The target is a NifB/NifX family molybdenum-iron cluster-binding protein from Desulfovulcanus ferrireducens, possibly a single domain of it. Its binding site consists mostly of loops, bordered by strand and helix residues, and is approached by two helices of a 68-residue minibinder. All structures and binding outcomes described here come from computational prediction, not from measurement.

Target sequence: SKLVLPVSESRPYVAVATREGMLVNQHLGEARRLQIWGQKEGGYYLVEERTTPRPGCGPKRWKELSEILQDCRAVLASSIGESPRKILEENGIIPVECSGFIDAGLAAVYGAEDISVLKGRRRGLAGGCCSGGGRGGGCG

Starting binder sequence: NKKERYKYLKKIIKRVYKEYYELLAEEHGGELDEAQYKSIKRKVIRYAKRYFKRYGLPFDFDEDILLQ

In silico complex, binder last:
């Protein structure tokens, strides 16, 4: 029989739209590459970079991206348009609009009990992902 | 070539510092105090060390020069 795998096993990674690998600072639609990040003991690590589908393919572009990111639970970008947001969500990838250090964004995703609450723009993530008022210990 | 890597890192670090400063300053109405400036510098250097390490590039720093 086939069993539904836990998110930690089927989608262990987080995709990040970043120019240099330090800040979340690219619009998803403009990013030609996404950095794929994972979690291990002692912190976070860069898994690889993946090329995004070429612009101009309409909704097919975002469906292809969802397949490329099938092992990711979330995608972090400074902005995410409505069409890619809908398609990513339909395919199990939580779209997160945020700015600030990648490390803080990853902490928010991996620390959330239900990552669907991170959909859209989050104040703490936008404020550098470290505004952590609700968690007592801060971001990170 | 360490000289070229150092120039590239310095350029990236300066851009990241400016971007992050602008994000925080916008949240605080355009002003950051001296402690916040120092915190940003330390954070940027820490991330830069990790950045170069991830790409297999040893970094020989003079952080006082990079973030004056």
């Amino acid at each position: 029989s086939k069993l539904v795998l836990p998110v930690s096993e089927s989608r262990p990674y987080v995709a990040v739209a970043t120019r240099e690998g330090m800040l979340v600072n690219q619009h998803l639609g403009e990013a030609r590459r996404l950095q794929i990040w994972g979690q291990k003991e002692g912190g976070y690590y860069l898994v690889e970079e993946r090329t995004t589908p070429r612009p101009g393919c309409g909704p097919k572009r975002w469906k292809e991206l969802s397949e490329i990111l099938q092992d990711c639970r979330a995608v972090l970008a400074s902005s995410i348009g409505e069409s890619p947001r809908k398609i990513l969500e339909e395919n199990g990838i939580i779209p997160v609009e945020c700015s600030g250090f990648i490390d803080a964004g990853l902490a928010a995703v991996y620390g959330a009990e239900d990552i669907s609450v991170l959909k859209g723009r989050r104040r703490g993530l936008a404020g550098g992902c470290c505004s952590g008022g609700g968690r007592g210990g801060g971001c990170g | 070539n360490k000289k070229e890597r150092y120039k590239y890192l310095k350029k990236i670090i300066k851009r990241v510092y400016k971007e992050y400063y602008e994000l925080l300053a916008e949240e605080h109405g355009g002003e950051l105090d001296e402690a916040q400036y120092k915190s940003i510098k330390r954070k940027v250097i820490r991330y830069a060390k990790r950045y170069f390490k991830r790409y297999g590039l040893p970094f020989d720093f003079d952080e006082d020069i990079l973030l004056q």

Initially, the binder's first helix lies along the target loop spanning Arg19 to Asn25 and reaches target Ser99. Its second helix meets target Met22, Phe101 and Asp103, together with the strand residues Trp37 and Leu46. Every mutation is in the binder, and each mutant is built from and compared with the template, meaning the best design so far.

## Mutant 1: position 24

For leucine 24 to glutamine, the predicted change in binding is an increase. Leu24, in the first helix, only grazes target Gly127, and glutamine makes no lasting contact. The contacts therefore do not explain the gain, although a polar residue may suit a position where leucine finds little to cover. This mutant becomes the template.

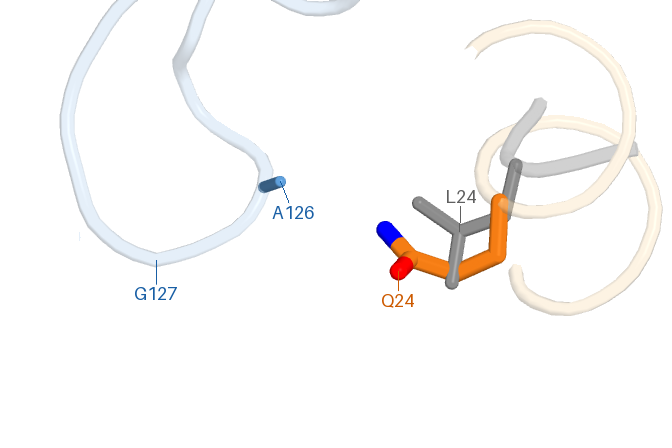
Leucine 24 to glutamine near target Ala126 and Gly127, with the old side chain gray, the new one orange and target residues blue. Here and below, any dashes link polar atoms that lie close in one sampled model; the text counts only contacts that most of the models share.

## Mutant 2: positions 23, 47 and 52

Leucine 23 to glutamate, tyrosine 47 to phenylalanine and phenylalanine 52 to tryptophan give far weaker predicted binding than the template. No reliable pose emerges. In the template, Leu23 rests on target Ser99 and Tyr47 on target Phe101 and Asp103, while Phe52 has no stable contact. Placing a charge at a packing position could be costly, but the three effects cannot be separated. The template stands.

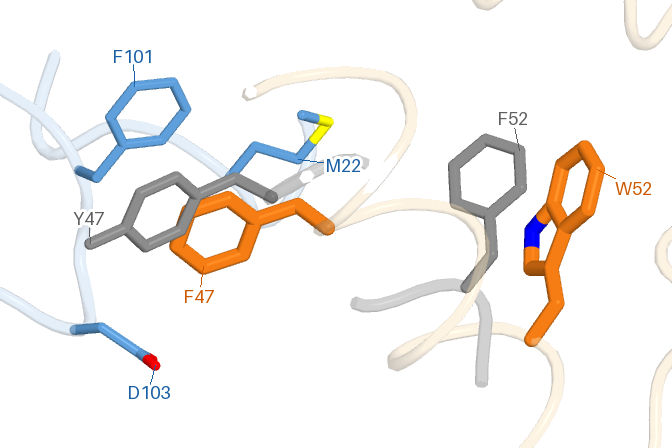
Tyrosine 47 to phenylalanine and phenylalanine 52 to tryptophan, overlaid on the template's pose, with target Met22, Phe101 and Asp103.

## Mutant 3: positions 27, 51 and 55

With glutamate 27 to glutamine, tyrosine 51 to glutamine and tyrosine 55 to proline, affinity is expected to stay about level. The binder shifts, and position 27 trades packing on target Ala126 for a hydrogen bond to the target's Gly127 backbone. Gln51 keeps the tyrosine's contact with target Met22, adds Gly21 and hydrogen-bonds to the Glu20 backbone. These gains may offset position 55 leaving target Leu46. The mutations are not retained.

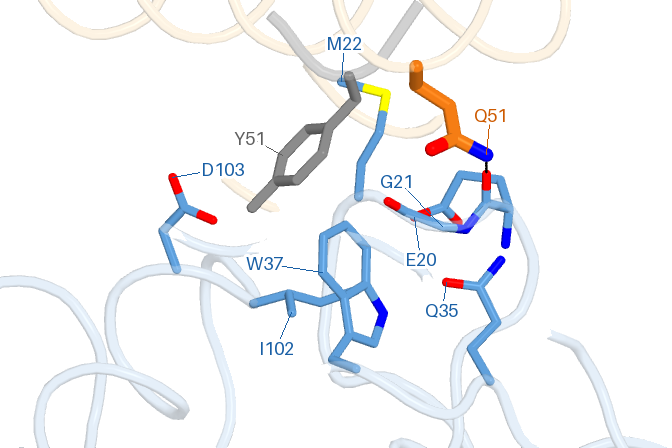
Tyrosine 51 to glutamine, with target residues including Glu20, Gly21 and Met22.

## Mutant 4: positions 26, 44 and 50

Modeling suggests that, on mutating glutamate 26 to serine, valine 44 to serine and arginine 50 to lysine, the binder loses much of its affinity. It can no longer be placed with confidence. Glu26 has no regular target partner in the template, Val44 lightly touches target Met22 and Phe101, and Arg50 pairs with target Asp103. Lysine preserves the charge, so a hydroxyl beside two nonpolar target residues is the likelier culprit. The template is unchanged.

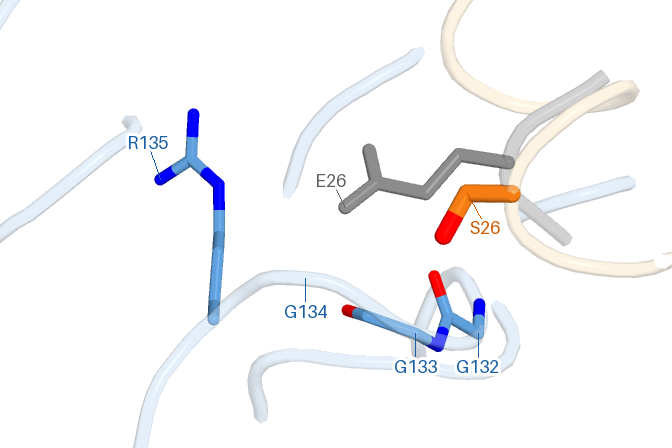
Glutamate 26 to serine, overlaid on the template's pose, with target Gly132 to Arg135.

## Mutant 5: positions 15, 51 and 55

Arginine 15 to lysine, tyrosine 51 to tryptophan and tyrosine 55 to serine appear, in the prediction, to compromise binding severely. The pose moves, position 15 loses its faint contact with target Glu20, and position 55 releases target Leu46. Trp51 still covers target Met22 and adds Gly21. No single mutation can be blamed, and the set is discarded.

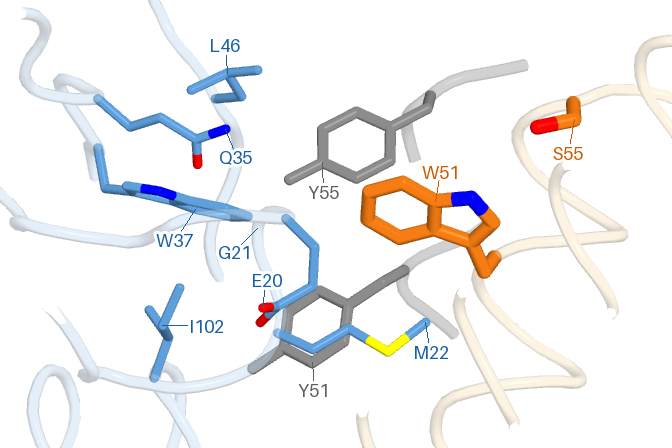
Tyrosine 51 to tryptophan and tyrosine 55 to serine, with target residues including Gly21, Met22 and Leu46.

## Mutant 6: position 12

With isoleucine 12 to valine introduced, computed affinity holds steady. Both side chains pack against target Glu20 from the first helix, which suggests that isoleucine's extra carbon adds little. The template keeps isoleucine.

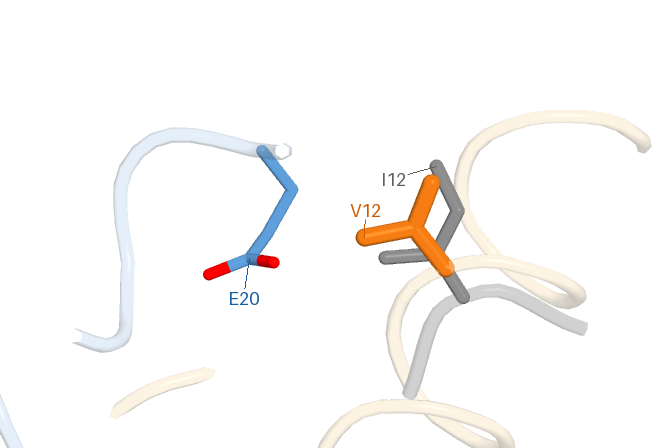
Isoleucine 12 to valine beside target Glu20.

## Mutant 7: positions 12, 23 and 55

For isoleucine 12 to threonine, leucine 23 to proline and tyrosine 55 to lysine, the predicted change is a large decrease in binding. Thr12 keeps target Glu20 and adds Met22, but Pro23 leaves target Ser99, and Lys55 exchanges target Leu46 for a slight touch on Glu49. The binder repositions, and although its Tyr8 bonds to the target's Glu20 backbone, its Val16 loses target Glu20 and Met22, and its Tyr51 also loses Met22. Proline, which lacks a backbone amide hydrogen, plausibly distorts the first helix. The template remains.

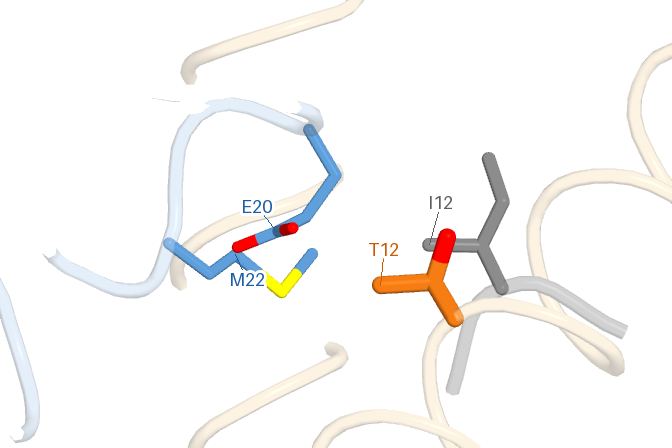
Isoleucine 12 to threonine, with target Glu20 and Met22.

## Mutant 8: position 44

Valine 44 to aspartate is predicted to bind far more weakly than the template. No dependable pose is found. Valine only brushes target Met22 and Phe101, yet a carboxylate beside them would probably shed water without finding a compensating partner. Together with the serine in mutant 4, this suggests that the position needs a nonpolar side chain. Valine stays.

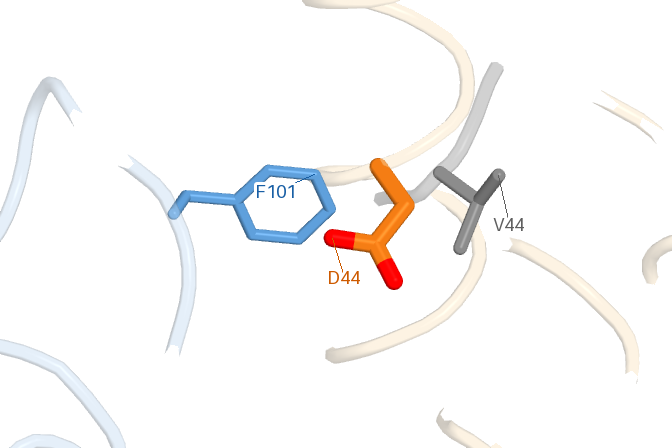
Valine 44 to aspartate, overlaid on the template's pose, with target Phe101.

## Mutant 9: positions 12, 47 and 51

Given isoleucine 12 to threonine, tyrosine 47 to asparagine and tyrosine 51 to tryptophan, affinity is expected to increase. Thr12 preserves packing on target Glu20, and Asn47 keeps target Phe101 while giving up Asp103. Trp51 stays on target Met22 and adds a hydrogen bond to the Glu20 backbone, a natural role for its indole NH. Tryptophan also appears in mutant 5 and threonine in mutant 7, so the credit belongs to the combination. All three mutations enter the template.

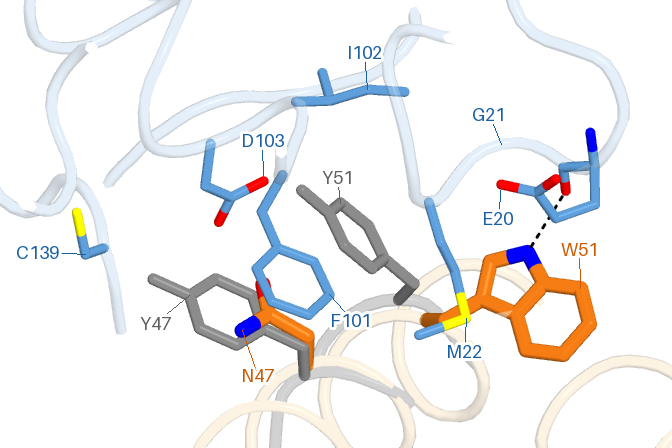
Tyrosine 51 to tryptophan and tyrosine 47 to asparagine, with target residues including Glu20, Met22, Phe101 and Asp103.

## Mutant 10: positions 27, 33 and 50

Modeling suggests that, after glutamate 27 to leucine, aspartate 33 to threonine and arginine 50 to lysine, the binder retains its affinity. Position 27 goes from packing on target Ala126 to skimming Gly124, Ala126 and Gly127, while loop position 33 stays off the target. Lys50 maintains the salt bridge to target Asp103, perhaps making the loss of binder Arg54's bridge to that residue tolerable. Nothing is carried forward.

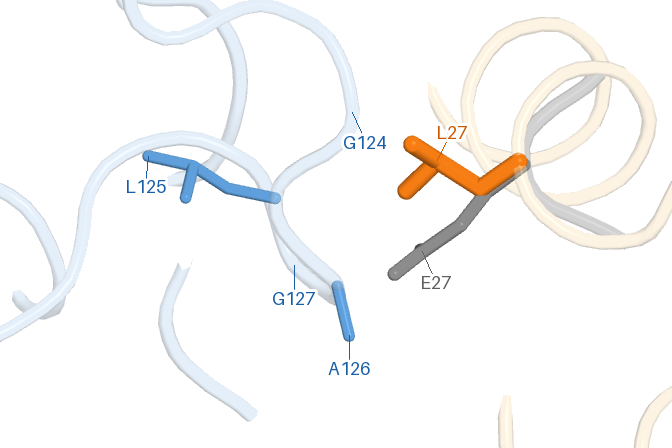
Glutamate 27 to leucine, with target Gly124 to Gly127.

## Mutant 11: positions 12, 27 and 43

Threonine 12 to serine, glutamate 27 to glutamine and lysine 43 to arginine appear to weaken predicted binding sharply. Ser12 still meets target Glu20, Gln27 slips from target Ala126 to a marginal contact with Gly124, and Arg43 grazes target Phe101 as lysine does, plus Gly133. Binder Arg15 gains target Arg19, bringing like charges together, and binder Tyr20 loses target Gly100. These modest changes hardly explain so large a drop. The template is kept.

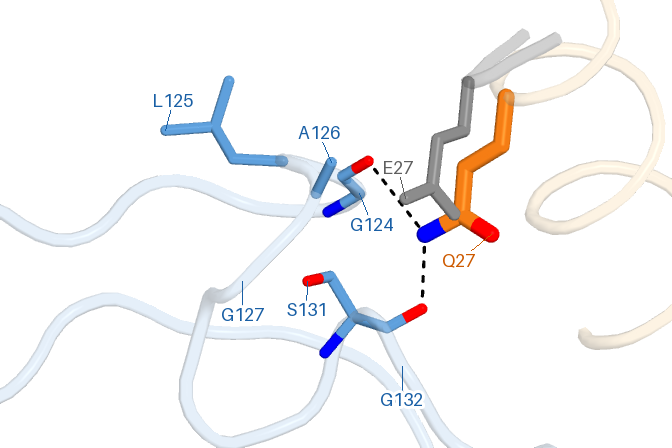
Glutamate 27 to glutamine, with target residues including Gly124, Ala126 and Gly127.

## Mutant 12: position 67

With leucine 67 to glutamate introduced, modeled affinity falls. Neither residue engages the target from the binder's tail, yet the pose shifts, binder Lys43 settles on target Phe101, and binder Arg54 loses its bridge to target Asp103. The effect is presumably indirect, perhaps through the binder's own packing. Leucine is retained.

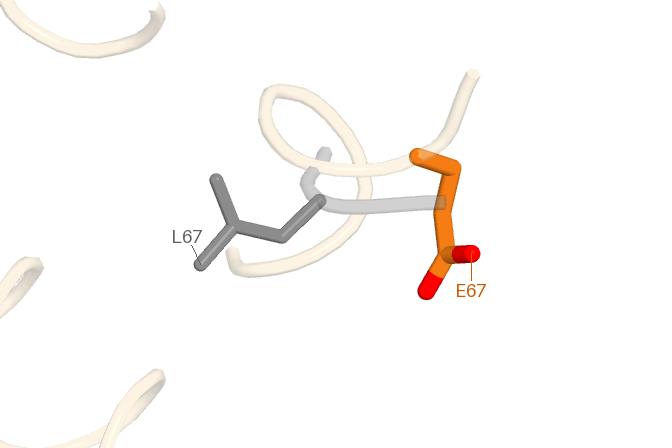
Leucine 67 to glutamate, with no target residue near enough to draw.

## Mutant 13: positions 43, 50 and 53

For lysine 43 to aspartate, arginine 50 to lysine and lysine 53 to asparagine, the prediction is essentially no change in binding. Asp43 packs on target Phe101, which lysine only brushes, Lys50 preserves the pairing with target Asp103, and position 53 remains out of contact. Aspartate is thus tolerated at position 43, in contrast to position 44, perhaps because it can stay solvated. The template does not change.

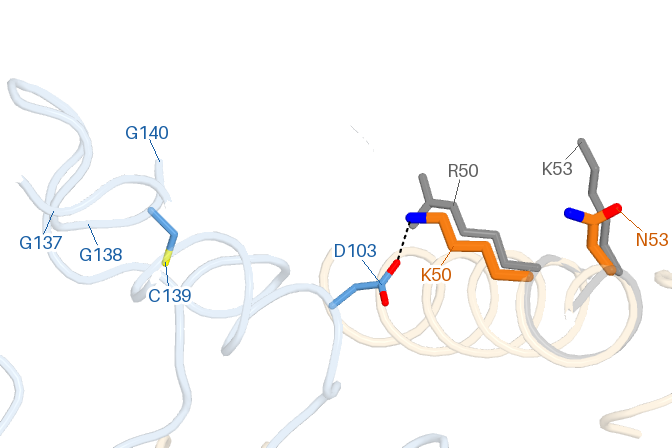
Arginine 50 to lysine and lysine 53 to asparagine, with target Asp103 and Gly137 to Gly140.

## Mutant 14: position 19

Glutamate 19 to leucine yields far weaker predicted binding than the template. The complex has no convincing pose. From the first helix, binder Glu19 forms a salt bridge with target Arg19, packs on target Leu23 and hydrogen-bonds to target Asn25. Leucine could supply the packing but neither polar interaction, so the carboxylate is probably an anchor. Glutamate stays.

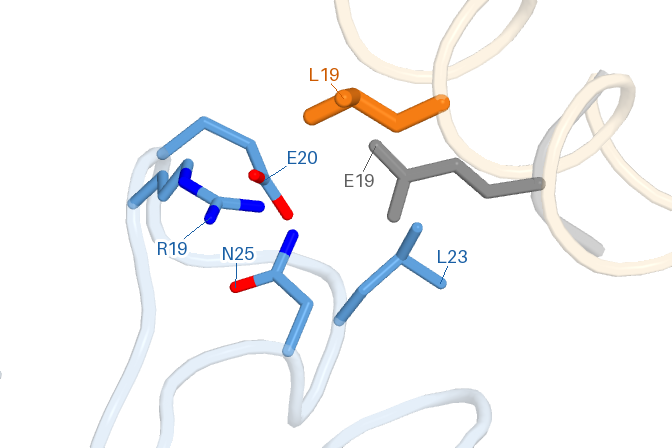
Glutamate 19 to leucine, with target Arg19, Glu20, Leu23 and Asn25.

## Mutant 15: positions 2, 27 and 50

With lysine 2 to methionine, glutamate 27 to leucine and arginine 50 to alanine, affinity is expected to stay put. Position 2 remains off the target, and in a shifted pose position 27 exchanges target Ala126 for a light touch on Cys130. The salt bridges from binder positions 50 and 54 to target Asp103 both disappear, suggesting that they are dispensable here. The mutant is not adopted.

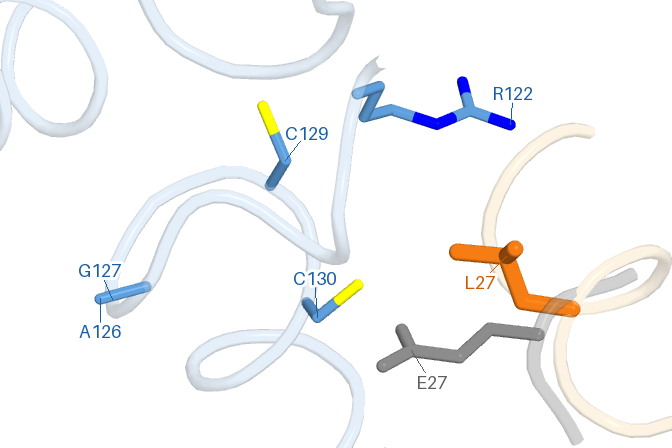
Glutamate 27 to leucine, with target residues including Ala126, Gly127 and Cys130.

## Mutant 16: positions 6, 48 and 50

Modeling suggests that, upon tyrosine 6 to isoleucine, alanine 48 to glycine and arginine 50 to lysine, the binder loses affinity. Position 6 stays clear of the target, position 48 still grazes target Met22, and Lys50 keeps target Asp103. Binder Ile13 and Lys43 gain target Met22 and Phe101, respectively, while binder Arg54 loses Asp103. Since Lys50 is tolerated in mutants 10 and 13, glycine loosening the second helix is one possible cause. The template stands.

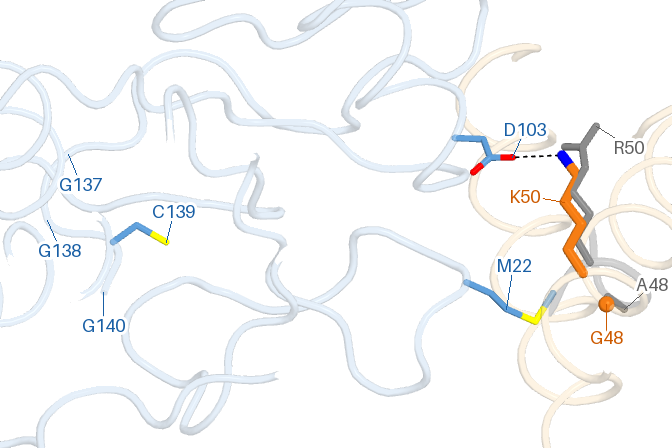
Arginine 50 to lysine and alanine 48 to glycine, with target residues including Met22 and Asp103.

## Mutant 17: position 4

Glutamate 4 to alanine appears to compromise binding in the model. Neither side chain holds a target contact from the start of the first helix. Binder Arg54 loses its bridge to target Asp103, but that also happens without penalty in mutants 10 and 15, so the contacts leave this result unexplained. Glutamate is kept.

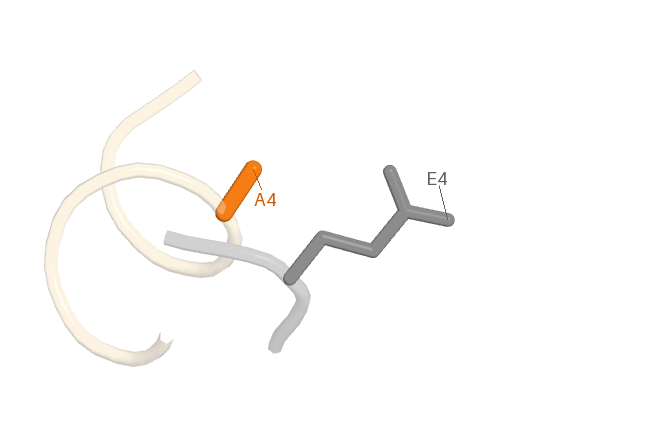
Glutamate 4 to alanine, with no target residue within drawing range.

## Mutant 18: position 54

With arginine 54 to lysine introduced, computed affinity falls. Arginine, late in the second helix, packs on target Trp37 and pairs with target Asp103. Lysine does neither and merely brushes target Leu46, although binder Lys43 gains target Phe101. Because the salt bridge is expendable elsewhere, the important loss is probably the Trp37 contact, which suits arginine's flat guanidinium group. Arginine remains.

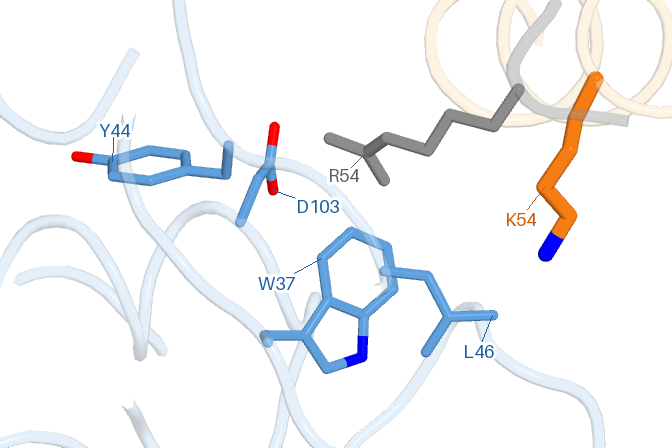
Arginine 54 to lysine, with target Trp37, Tyr44, Leu46 and Asp103.

## Mutant 19: positions 9, 52 and 55

For leucine 9 to glycine, phenylalanine 52 to methionine and tyrosine 55 to lysine, the predicted change in binding is an increase. None of the new residues holds a target contact, and Tyr55's slight contacts with target Gln35 and Leu46 vanish. However, binder Val16 and Lys43 now pack on target Phe101, and binder Arg46 replaces Arg54 in pairing with target Asp103. The smaller or more flexible side chains may let the helices seat differently, though no mutation is isolated. All three are adopted.

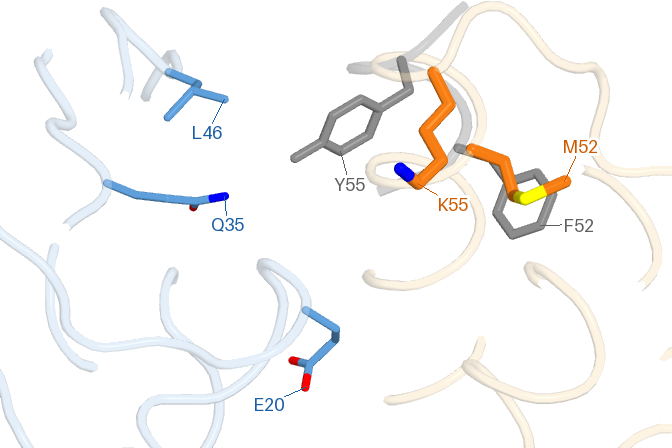
Tyrosine 55 to lysine and phenylalanine 52 to methionine, with target Glu20, Gln35 and Leu46.

## What the target favors

Mutant 19 is the best design overall, with a confidently modeled interface and far stronger predicted binding than the starting binder. It combines the mutations of mutants 1, 9 and 19.

Final binder sequence: NKKERYKYGKKTIKRVYKEYYELQAEEHGGELDEAQYKSIKRKVIRNAKRWMKRKGLPFDFDEDILLQ

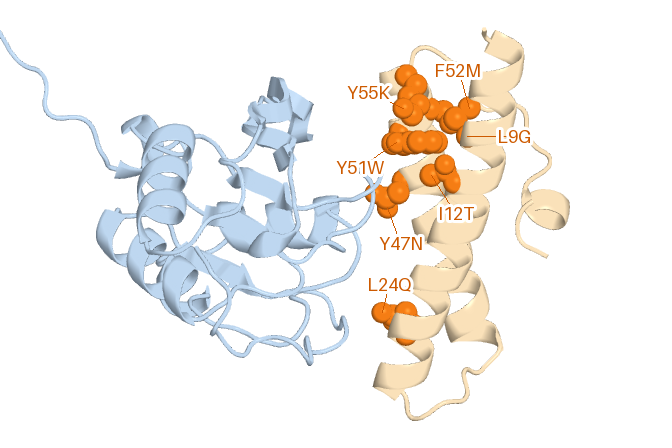
The final complex, with the target pale blue, the binder pale orange and side chains that differ from the start as orange spheres.

On the first helix, the predictions favor a carboxylate at binder position 19, facing target Arg19 and Asn25. Around it, binder Val16 and Tyr20 offer nonpolar surface to target Leu23 and Phe101, and binder Leu23 covers target Ser99. Isoleucine, valine and threonine all serve at position 12, against target Glu20.

On the second helix, they favor a nonpolar residue at position 44 against target Phe101 and arginine at position 54 against target Trp37. Position 51 suits a side chain that can both cover target Met22 and donate a hydrogen bond to the Glu20 backbone, as tryptophan does. Positive charges at positions 46 and 50 complement target Asp103, although such pairing seems secondary, and positions 47 and 55 need not be aromatic.

The predictions argue most clearly against removing the carboxylate at position 19, introducing one at 44, or substituting lysine at 54. Glutamate or proline at 23 and serine at 44 are also suspect, though seen only in combinations. Finally, they favor keeping binder Glu4 and Leu67, whose replacement lowers predicted affinity even though neither has a steady contact with the target.